# Interface mutations in a nanobody designed against a tail assembly chaperone

The target is a tail assembly chaperone. Its binding site is mostly helical, with adjoining loops, and mixes leucines with polar and charged side chains. The binder is a 124-residue nanobody. All structures and binding outcomes described here are computed predictions, and none has been measured.

Target sequence: MEIELNINGEIKKFTRTKPLSLADTLLALELQLKQQKRAEKESETAKDLKDNLSDICEFLSKFFDNQFSLKEAYEGLDPKSIATVNRFVEQALGGEDENL

Starting binder: EVQLVESGGGVVQPGGSLRLSCAASGFTLSYAAMYWYRQAAGIERELIASIFFHGFTLYVDSVKGRFTISRDNSENTMYLQMNSLRAEDTGLYYCAALLQPTEDDGGLWPRLYWGQGTLVTVSS

Here is the predicted structure of the unmutated complex.
């Protein structure tokens, strides 16, 4: 599993090679709990949007063994790469999906 | 399209039991976190039970030991078994699913999808 971040104007590539474990599943469940709680609101504030992005970046940093900080993830992740992070969450939850 | 349809609500006496069902279509239930909420008159909808992909469950204190959330993946249906019902359990019961965004919807993070609700009345 790999992710690219723009850090100080340079594209850097980070790799995770270890197998998925129950620790990863717990990390993904913790993210889901935050997302579910925030999704209960009928209207979102600017703080809610920022918090959603921050939670995703915190998951990503921890999922990659803190090879980069939450701040580096938040500032360096291409918005199009959020879909890739969502896929990592699904895999950590034990989704067999989709060998697509 | 995603649909959630609750059933099994009704009128029951205190101490009685009901089993609610939530039939899901448009997604595979086994890959979603699923929830039961309830709403009493004049109160905001509250989460009461959760079930996650690996079967991990969470309950609020007021229903622990009395309510059981479960799912049957072959029927694509979630259940709420409610025992030892009390007057304060009266309300509309909603199922909900937290679903990942698809390429078509353009979202960035998961959204909750809701059923229409089923009414539970506990009265003597």
């Amino acid at each position: 599993m790999e992710i690219e971040l723009n850090i100080n104007g340079e594209i850097k590539k980070f790799t995770r090679t270890k197998p998925l474990s129950l620790a990863d599943t717990l990390l993904a469940l913790e993210l889901q709990l935050k997302q579910q709680k925030r999704a209960e609101k009928e209207s979102e504030t600017a703080k809610d949007l920022k918090d959603n992005l921050s939670d995703i970046c915190e998951f990503l940093s921890k999922f990659f063994d803190n090879q980069f900080s939450l701040k580096e993830a938040y500032e360096g992740l291409d918005p199009k790469s959020i879909a890739t992070v969502n896929r990592f969450v699904e895999q950590a939850l034990g989704g067999e999906d989709e060998n697509l | 399209e995603v649909q959630l349809v609750e059933s099994g609500g009704g009128v029951v006496q205190p101490g009685g039991s009901l089993r609610l069902s939530c039939a899901a279509s448009g997604f595979t239930l086994s890959y979603a976190a699923m929830y039961w909420y309830r709403q009493a008159a004049g109160i905001e909808r509250e989460l009461i039970a959760s079930i996650f992909f690996h079967g991990f469950t969470l309950y609020v204190d007021s229903v622990k030991g009395r309510f059981t959330i479960s799912r049957d993946n072959s029927e694509n249906t979630m259940y709420l078994q409610m025992n030892s019902l009390r007057a304060e359990d009266t309300g509309l019961y909603y199922c909900a699913a937290l679903l990942q965004p698809t390429e078509d919807d353009g979202g960035l993070w998961p959204r909750l999808y809701w059923g229409q609700g089923t009414l539970v009345t506990v009265s003597s």

Numbering is sequential along each chain and follows no antibody scheme. Each variant is made from, and compared with, the best design so far, called the template.

## Aromatic positions across the three CDRs

Bottom line on Y31R with W109L: improved predicted binding. Binder Trp109 lies against target Leu49, Asn52, Leu53 and Ile56, whereas Leu109, in a shifted pose, meets Glu44, Asp48, Leu49 and Asn52. Among other rearrangements, binder Leu108 gains target Leu49. Position 31 has no stable contact before or after. The smaller side chain may let CDR3 settle differently, but neither mutation can be credited alone. Both enter the template.

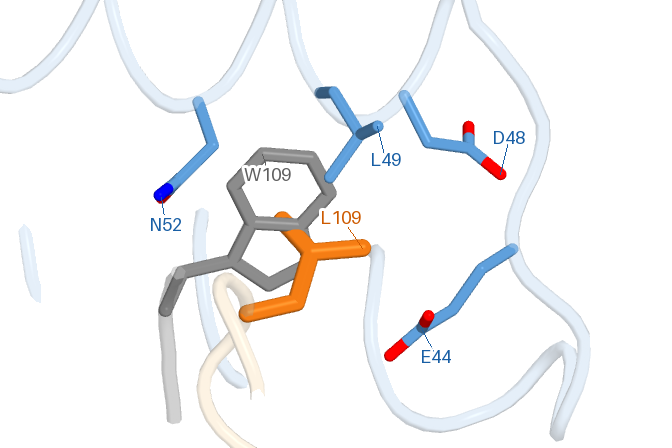
W109L beside target Glu44, Asp48, Leu49 and Asn52, with the old binder laid onto the new pose (old side chain gray, new orange, target residues blue). Dashes in these pictures mark polar contacts in a single prediction; the text goes by what most predictions agree on, which may be fewer bonds.

The outcome of F53S is a predicted gain in binding to the target. In CDR2, Phe53 rests against target Glu90 and Leu93, while serine only grazes Leu93. A small polar group may suit the edge of this acidic surface better than a bulky ring, despite making less contact. Ser53 is kept.

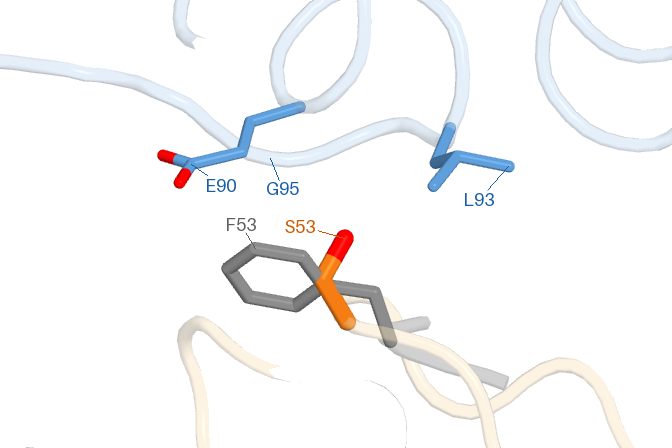
F53S with target Glu90, Leu93 and Gly95.

Binding-wise, the variant combining A33L and L109Y is predicted to be severely impaired. In CDR1, Leu33 presses on target Gln32, which alanine hardly reaches. Binder Tyr109 hydrogen-bonds to target Glu44 but gives up Asp48, and binder Leu108 loses target Leu49. Either enlargement could crowd the interface, and the template stays as it is.

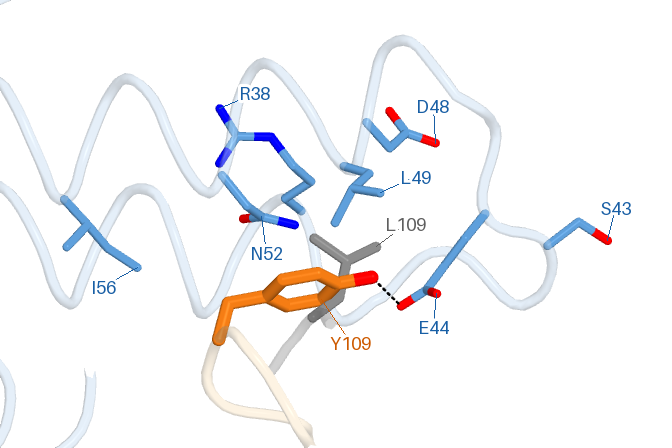
L109Y among target Glu44, Asp48, Leu49, Asn52 and their neighbours.

## CDR2 and the far end of CDR3

If H54V is made, the binder is expected to bind the target worse. Binder His54 hydrogen-bonds to the backbone of target Leu93 and contacts both Leu93 and Gly94. Valine retains only the packing against Leu93. Its branched, nonpolar side chain may be a poor match for exposed backbone where the helix gives way to a loop. The mutation is not kept.

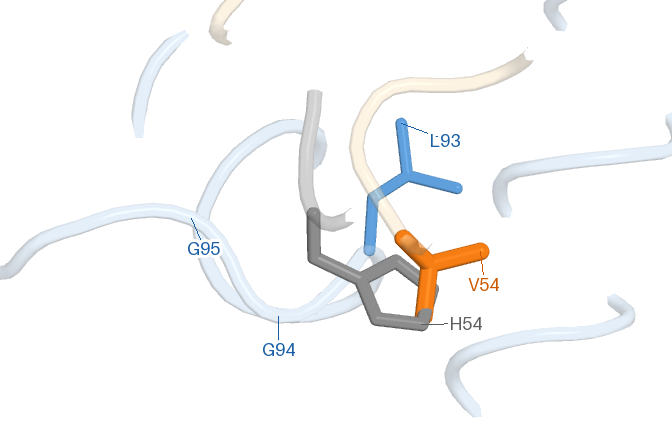
H54V with target Leu93, Gly94 and Gly95.

Predicted affinity for the target after L112H: greatly reduced. Leu112, late in CDR3, spans target Ala39 and Glu40, while histidine reaches only Ala39. Binder Leu109 also loses target Asp48. A flat, polar ring probably covers this stretch of helix less well than an aliphatic side chain, and Leu112 stays.

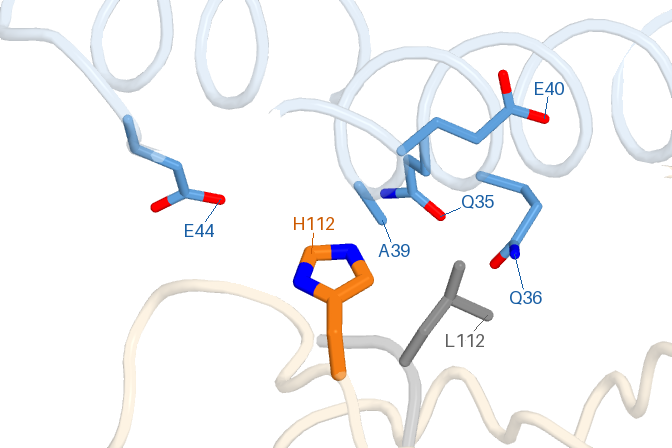
L112H with target Gln35, Gln36, Ala39, Glu40 and Glu44.

Bottom line on F52Y with F56I: better computed binding. Binder Tyr52 keeps the phenylalanine's contacts with target Leu29 and Gln32. Binder Ile56 touches target Leu29, as Phe56 does, and adds Leu93, against which binder His54 no longer packs. Bridging these leucines is a plausible benefit, although the two CDR2 mutations are not tested separately. Both are carried forward.

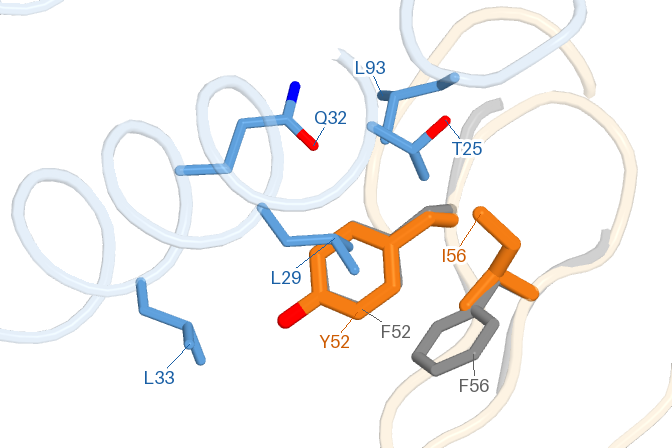
F52Y and F56I with target Thr25, Leu29, Gln32, Leu33 and Leu93.

## CDR3 and the surrounding contacts

The outcome of R31S with L108R is a large loss of predicted binding. In the current template, binder Arg31 forms a salt bridge with target Glu90, and binder Leu108 sits against target Leu49. The variant cannot be placed reliably on the target, so its contacts are unknown. It removes a charge pair and puts a charge at a hydrophobic contact, and either could contribute. Neither mutation is kept.

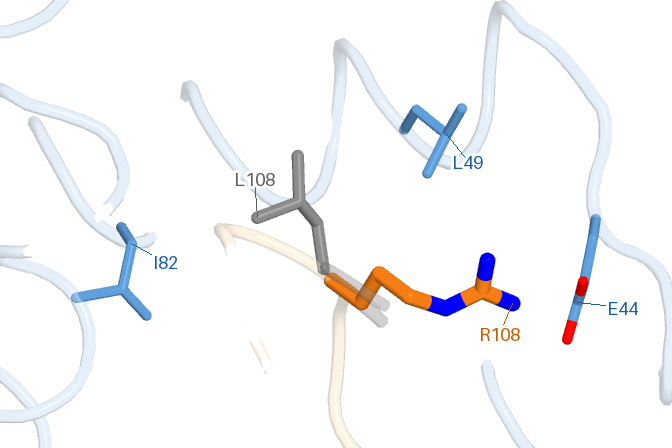
L108R laid onto the earlier design's pose, with target Glu44, Leu49 and Ile82.

Binding-wise, the L112N variant is predicted to be impaired. Asparagine keeps target Ala39 and adds a hydrogen bond to Gln36, but lacks the leucine's contact with Glu40. Binder Leu109 again loses target Asp48. The new polar bond apparently does not repay the lost packing, and the template is unchanged.

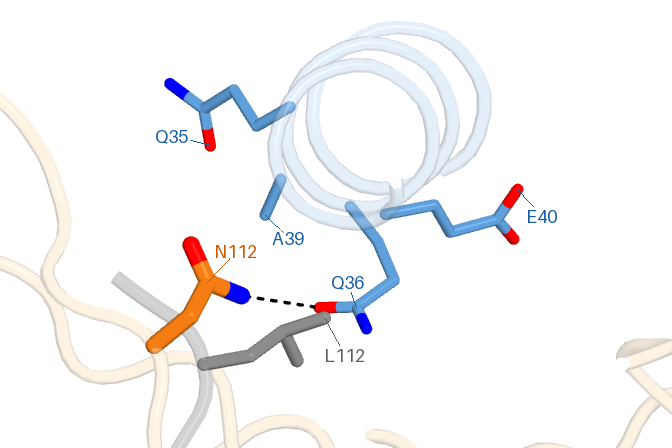
L112N with target Gln35, Gln36, Ala39 and Glu40.

If H54G and L112K are made together, the binder is expected to bind far worse. Binder His54 now lies against target Gly94, Gly95 and Glu98, whereas glycine only skims Leu93 to Gly95. Binder Lys112 bonds to the backbone of target Gln36 and keeps Ala39, but loses Glu40. Binder Ile56 also parts from target Leu29, and binder Trp114 loses its hydrogen bond to target Glu42. This variant alone cannot apportion the loss, and the pair is dropped.

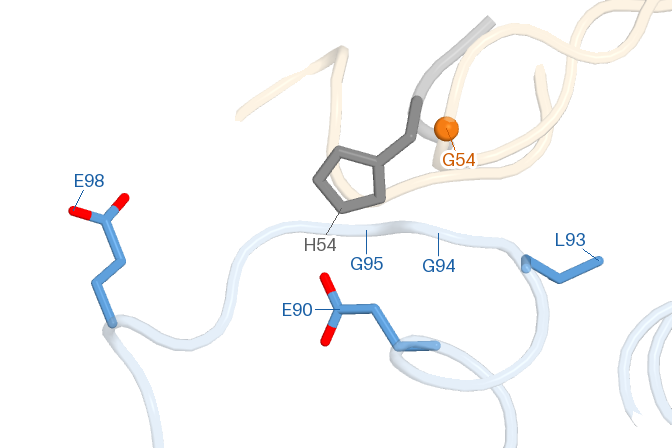
H54G with target Glu90, Leu93, Gly94, Gly95 and Glu98.

Modelled affinity after Y35H with Q100H: sharply reduced. In CDR1, His35 keeps the tyrosine's contact with target Gln36 and adds a hydrogen bond to it. In CDR3, His100 stays against target Asn86 and bonds to it, in place of the glutamine's bond to target Gln35. Binder Ile56, Leu109 and Trp114 lose target Leu93, Asp48 and Glu42, respectively. These losses may outweigh the new bonds, and neither histidine is retained.

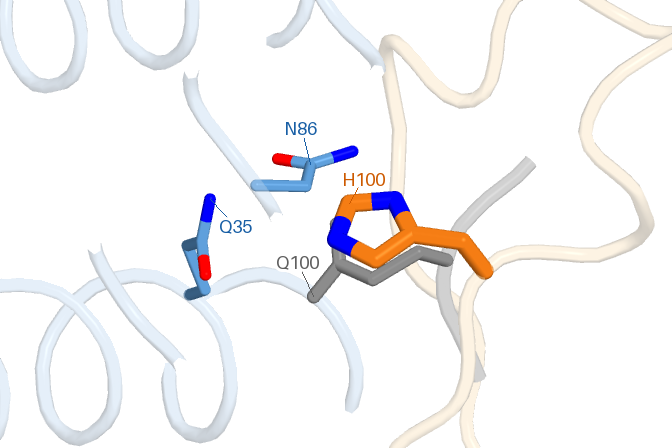
Q100H with target Gln35 and Asn86.

Bottom line on L108E: much poorer predicted binding. The leucine's contact with target Leu49 is hydrophobic, and with glutamate no dependable complex emerges. A carboxylate would probably be costly to bury there and might be repelled by target Glu44. This suggests that charge at position 108 also harms the earlier variant containing L108R. Leu108 stays.

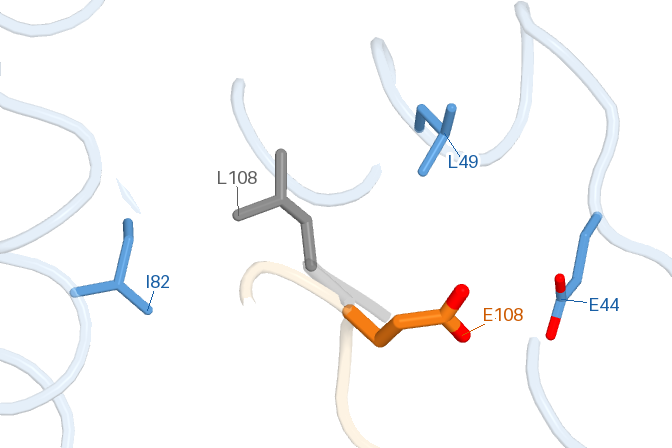
L108E laid onto the earlier design's pose, with target Glu44, Leu49 and Ile82.

The outcome of R111N is a large computed loss of binding. Binder Arg111 only brushes target Ala39 and Glu44, yet the variant has no well-defined placement. Direct contacts do not explain this. Arginine may support the shape of CDR3 or complement the nearby acidic surface, and it remains in the template.

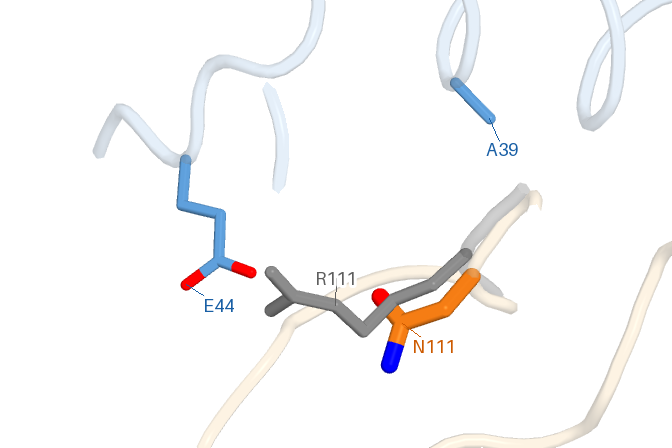
R111N laid onto the earlier design's pose, with target Ala39 and Glu44.

## CDR2 beside the target's glycine loop

Binding-wise, the variant with H54G alone is predicted to be improved. The histidine's packing on target Gly94, Gly95 and Glu98 gives way to glancing contact with Leu93, Gly94 and Gly95. Binder Ile56 loses target Leu93, and binder Trp114 its bond to target Glu42, so contacts do not explain the gain. Glycine may relieve crowding or ease the CDR2 turn. Gly54 joins the template, and the earlier loss with H54G and L112K now points to the lysine.

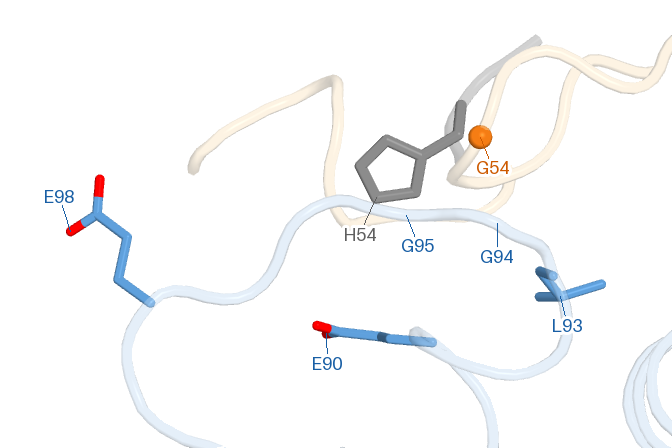
H54G beside target Glu90, Leu93, Gly94, Gly95 and Glu98.

## The middle of CDR3

If E103Y is made, the binder is expected to bind about equally well. Binder Glu103 makes only marginal contact with target Lys80, and tyrosine finds no lasting partner. The possible charge pair seems to contribute little. The template keeps Glu103.

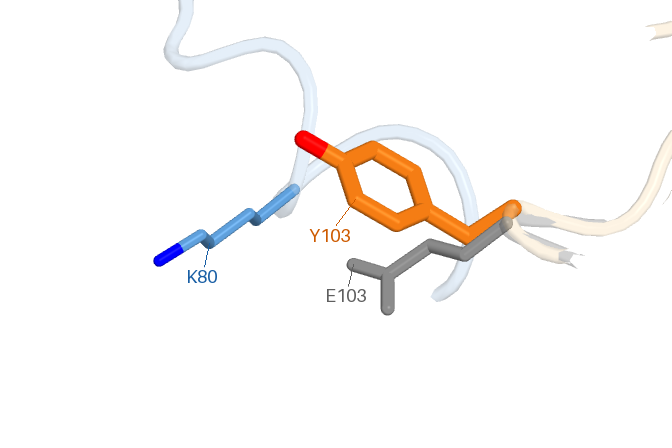
E103Y with target Lys80.

Predicted affinity after P110M: essentially unchanged. Proline and methionine both rest on target Gln35. Other contacts reshuffle: binder Gln100 moves its hydrogen bond from target Gln35 to Asn86, binder Leu108 gains target Pro79, and binder Leu109 loses target Glu44. The rigid proline ring appears dispensable, but with no gain, Pro110 stays.

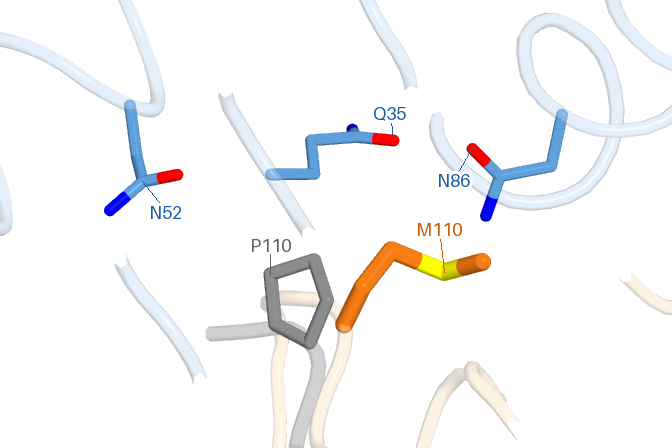
P110M with target Gln35, Asn52 and Asn86.

Bottom line on E103A: predicted binding largely unaffected. Alanine loses the faint contact with target Lys80 and forms no steady replacement. Tolerance of both a large and a small residue suggests that position 103 mostly faces solvent. The template is unchanged.

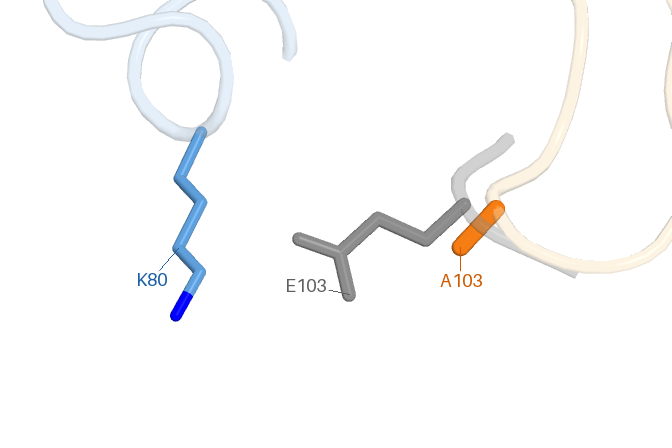
E103A with target Lys80.

## CDR1 and CDR2 around target Glu90 and Leu93

The outcome of S53D is a large loss of predicted binding. Binder Ser53 lightly touches target Glu90, Leu93 and Gly95, while the aspartate variant yields no trustworthy pose. Repulsion from target Glu90 and nearby Glu96 is a likely cause, since charge can matter even where contact is slight. Ser53 is retained.

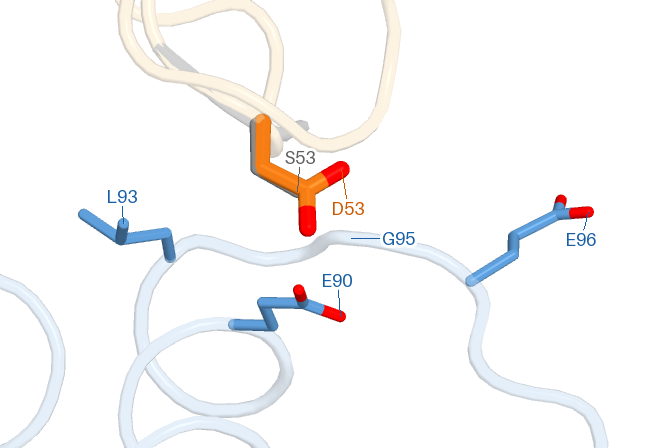
S53D laid onto the earlier design's pose, with target Glu90, Leu93, Gly95 and Glu96.

Binding-wise, the G54N variant is modelled as impaired. Asparagine settles against target Leu93, which glycine scarcely meets, and binder Trp114 regains its bond to target Glu42. These added contacts do not account for the loss. With histidine and valine also less favorable, the position seems to reward minimal bulk or backbone freedom. Gly54 stays.

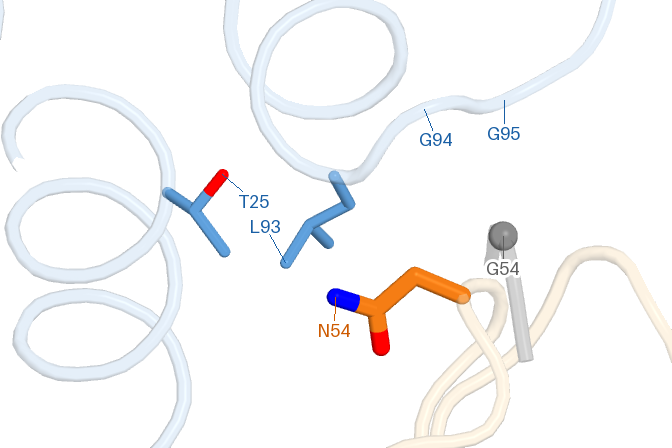
G54N with target Thr25, Leu93, Gly94 and Gly95.

If R31H is made, the binder is predicted to bind about as well as the template. Binder Arg31 both lies against target Glu90 and forms a salt bridge with it, whereas histidine keeps only the packing. The salt bridge therefore appears inessential. Arg31 is kept.

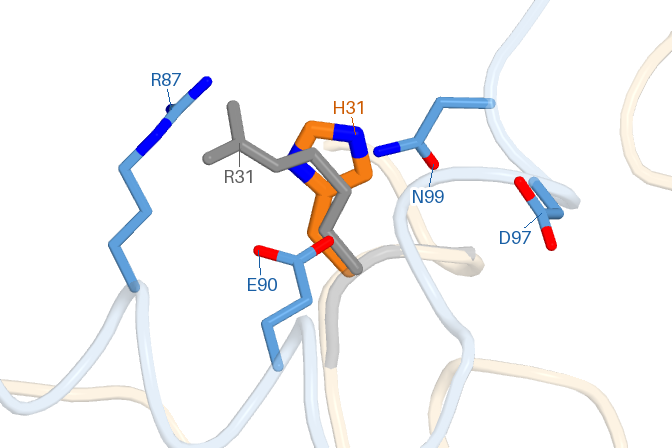
R31H with target Arg87, Glu90, Asp97 and Asn99.

## The interface as a whole

The best design overall carries Y31R, F52Y, F53S, H54G, F56I and W109L. It is predicted to bind far better than the starting binder, and its interface is modelled with confidence.

Final binder: EVQLVESGGGVVQPGGSLRLSCAASGFTLSRAAMYWYRQAAGIERELIASIYSGGITLYVDSVKGRFTISRDNSENTMYLQMNSLRAEDTGLYYCAALLQPTEDDGGLLPRLYWGQGTLVTVSS

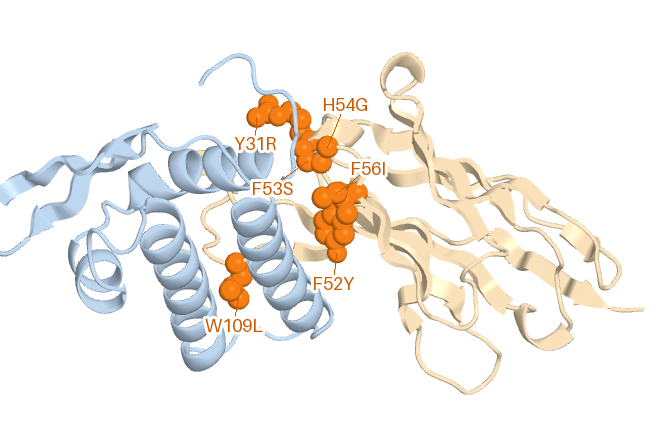
The final complex, with the target pale blue, the binder pale orange and side chains that differ from the start as orange spheres.

The predictions favor aliphatic side chains along CDR3. Binder Leu108 meets target Leu49, and binder Leu112 covers target Ala39 and Glu40; every variant with a polar or charged replacement at either position fares worse. Binder Leu109 fits among target Glu44, Asp48, Leu49 and Asn52, though its advantage over aromatic residues rests on paired mutations. Arginine is favored over asparagine at binder position 111 despite little direct contact.

Binder Tyr35, Leu98, Gln100 and Pro110 cover target Gln35 and Gln36, and framework Tyr37 hydrogen-bonds to target Gln36 and Glu40. The roles of Tyr37 and Leu98 are inferred from structure alone. Position 110 accepts methionine, position 31 accepts arginine or histidine against target Glu90, and position 103 is permissive.

In CDR2, the predictions favor Tyr52 together with Ile56 near target Leu29, and small, uncharged Ser53 and Gly54 beside the target's glycine loop. They disfavor acidic residues at binder positions 53 and 108, added bulk at 54, and paired histidines at 35 and 100. Across these variants, a new hydrogen bond is a poor guide to predicted binding when it comes at the expense of existing packing.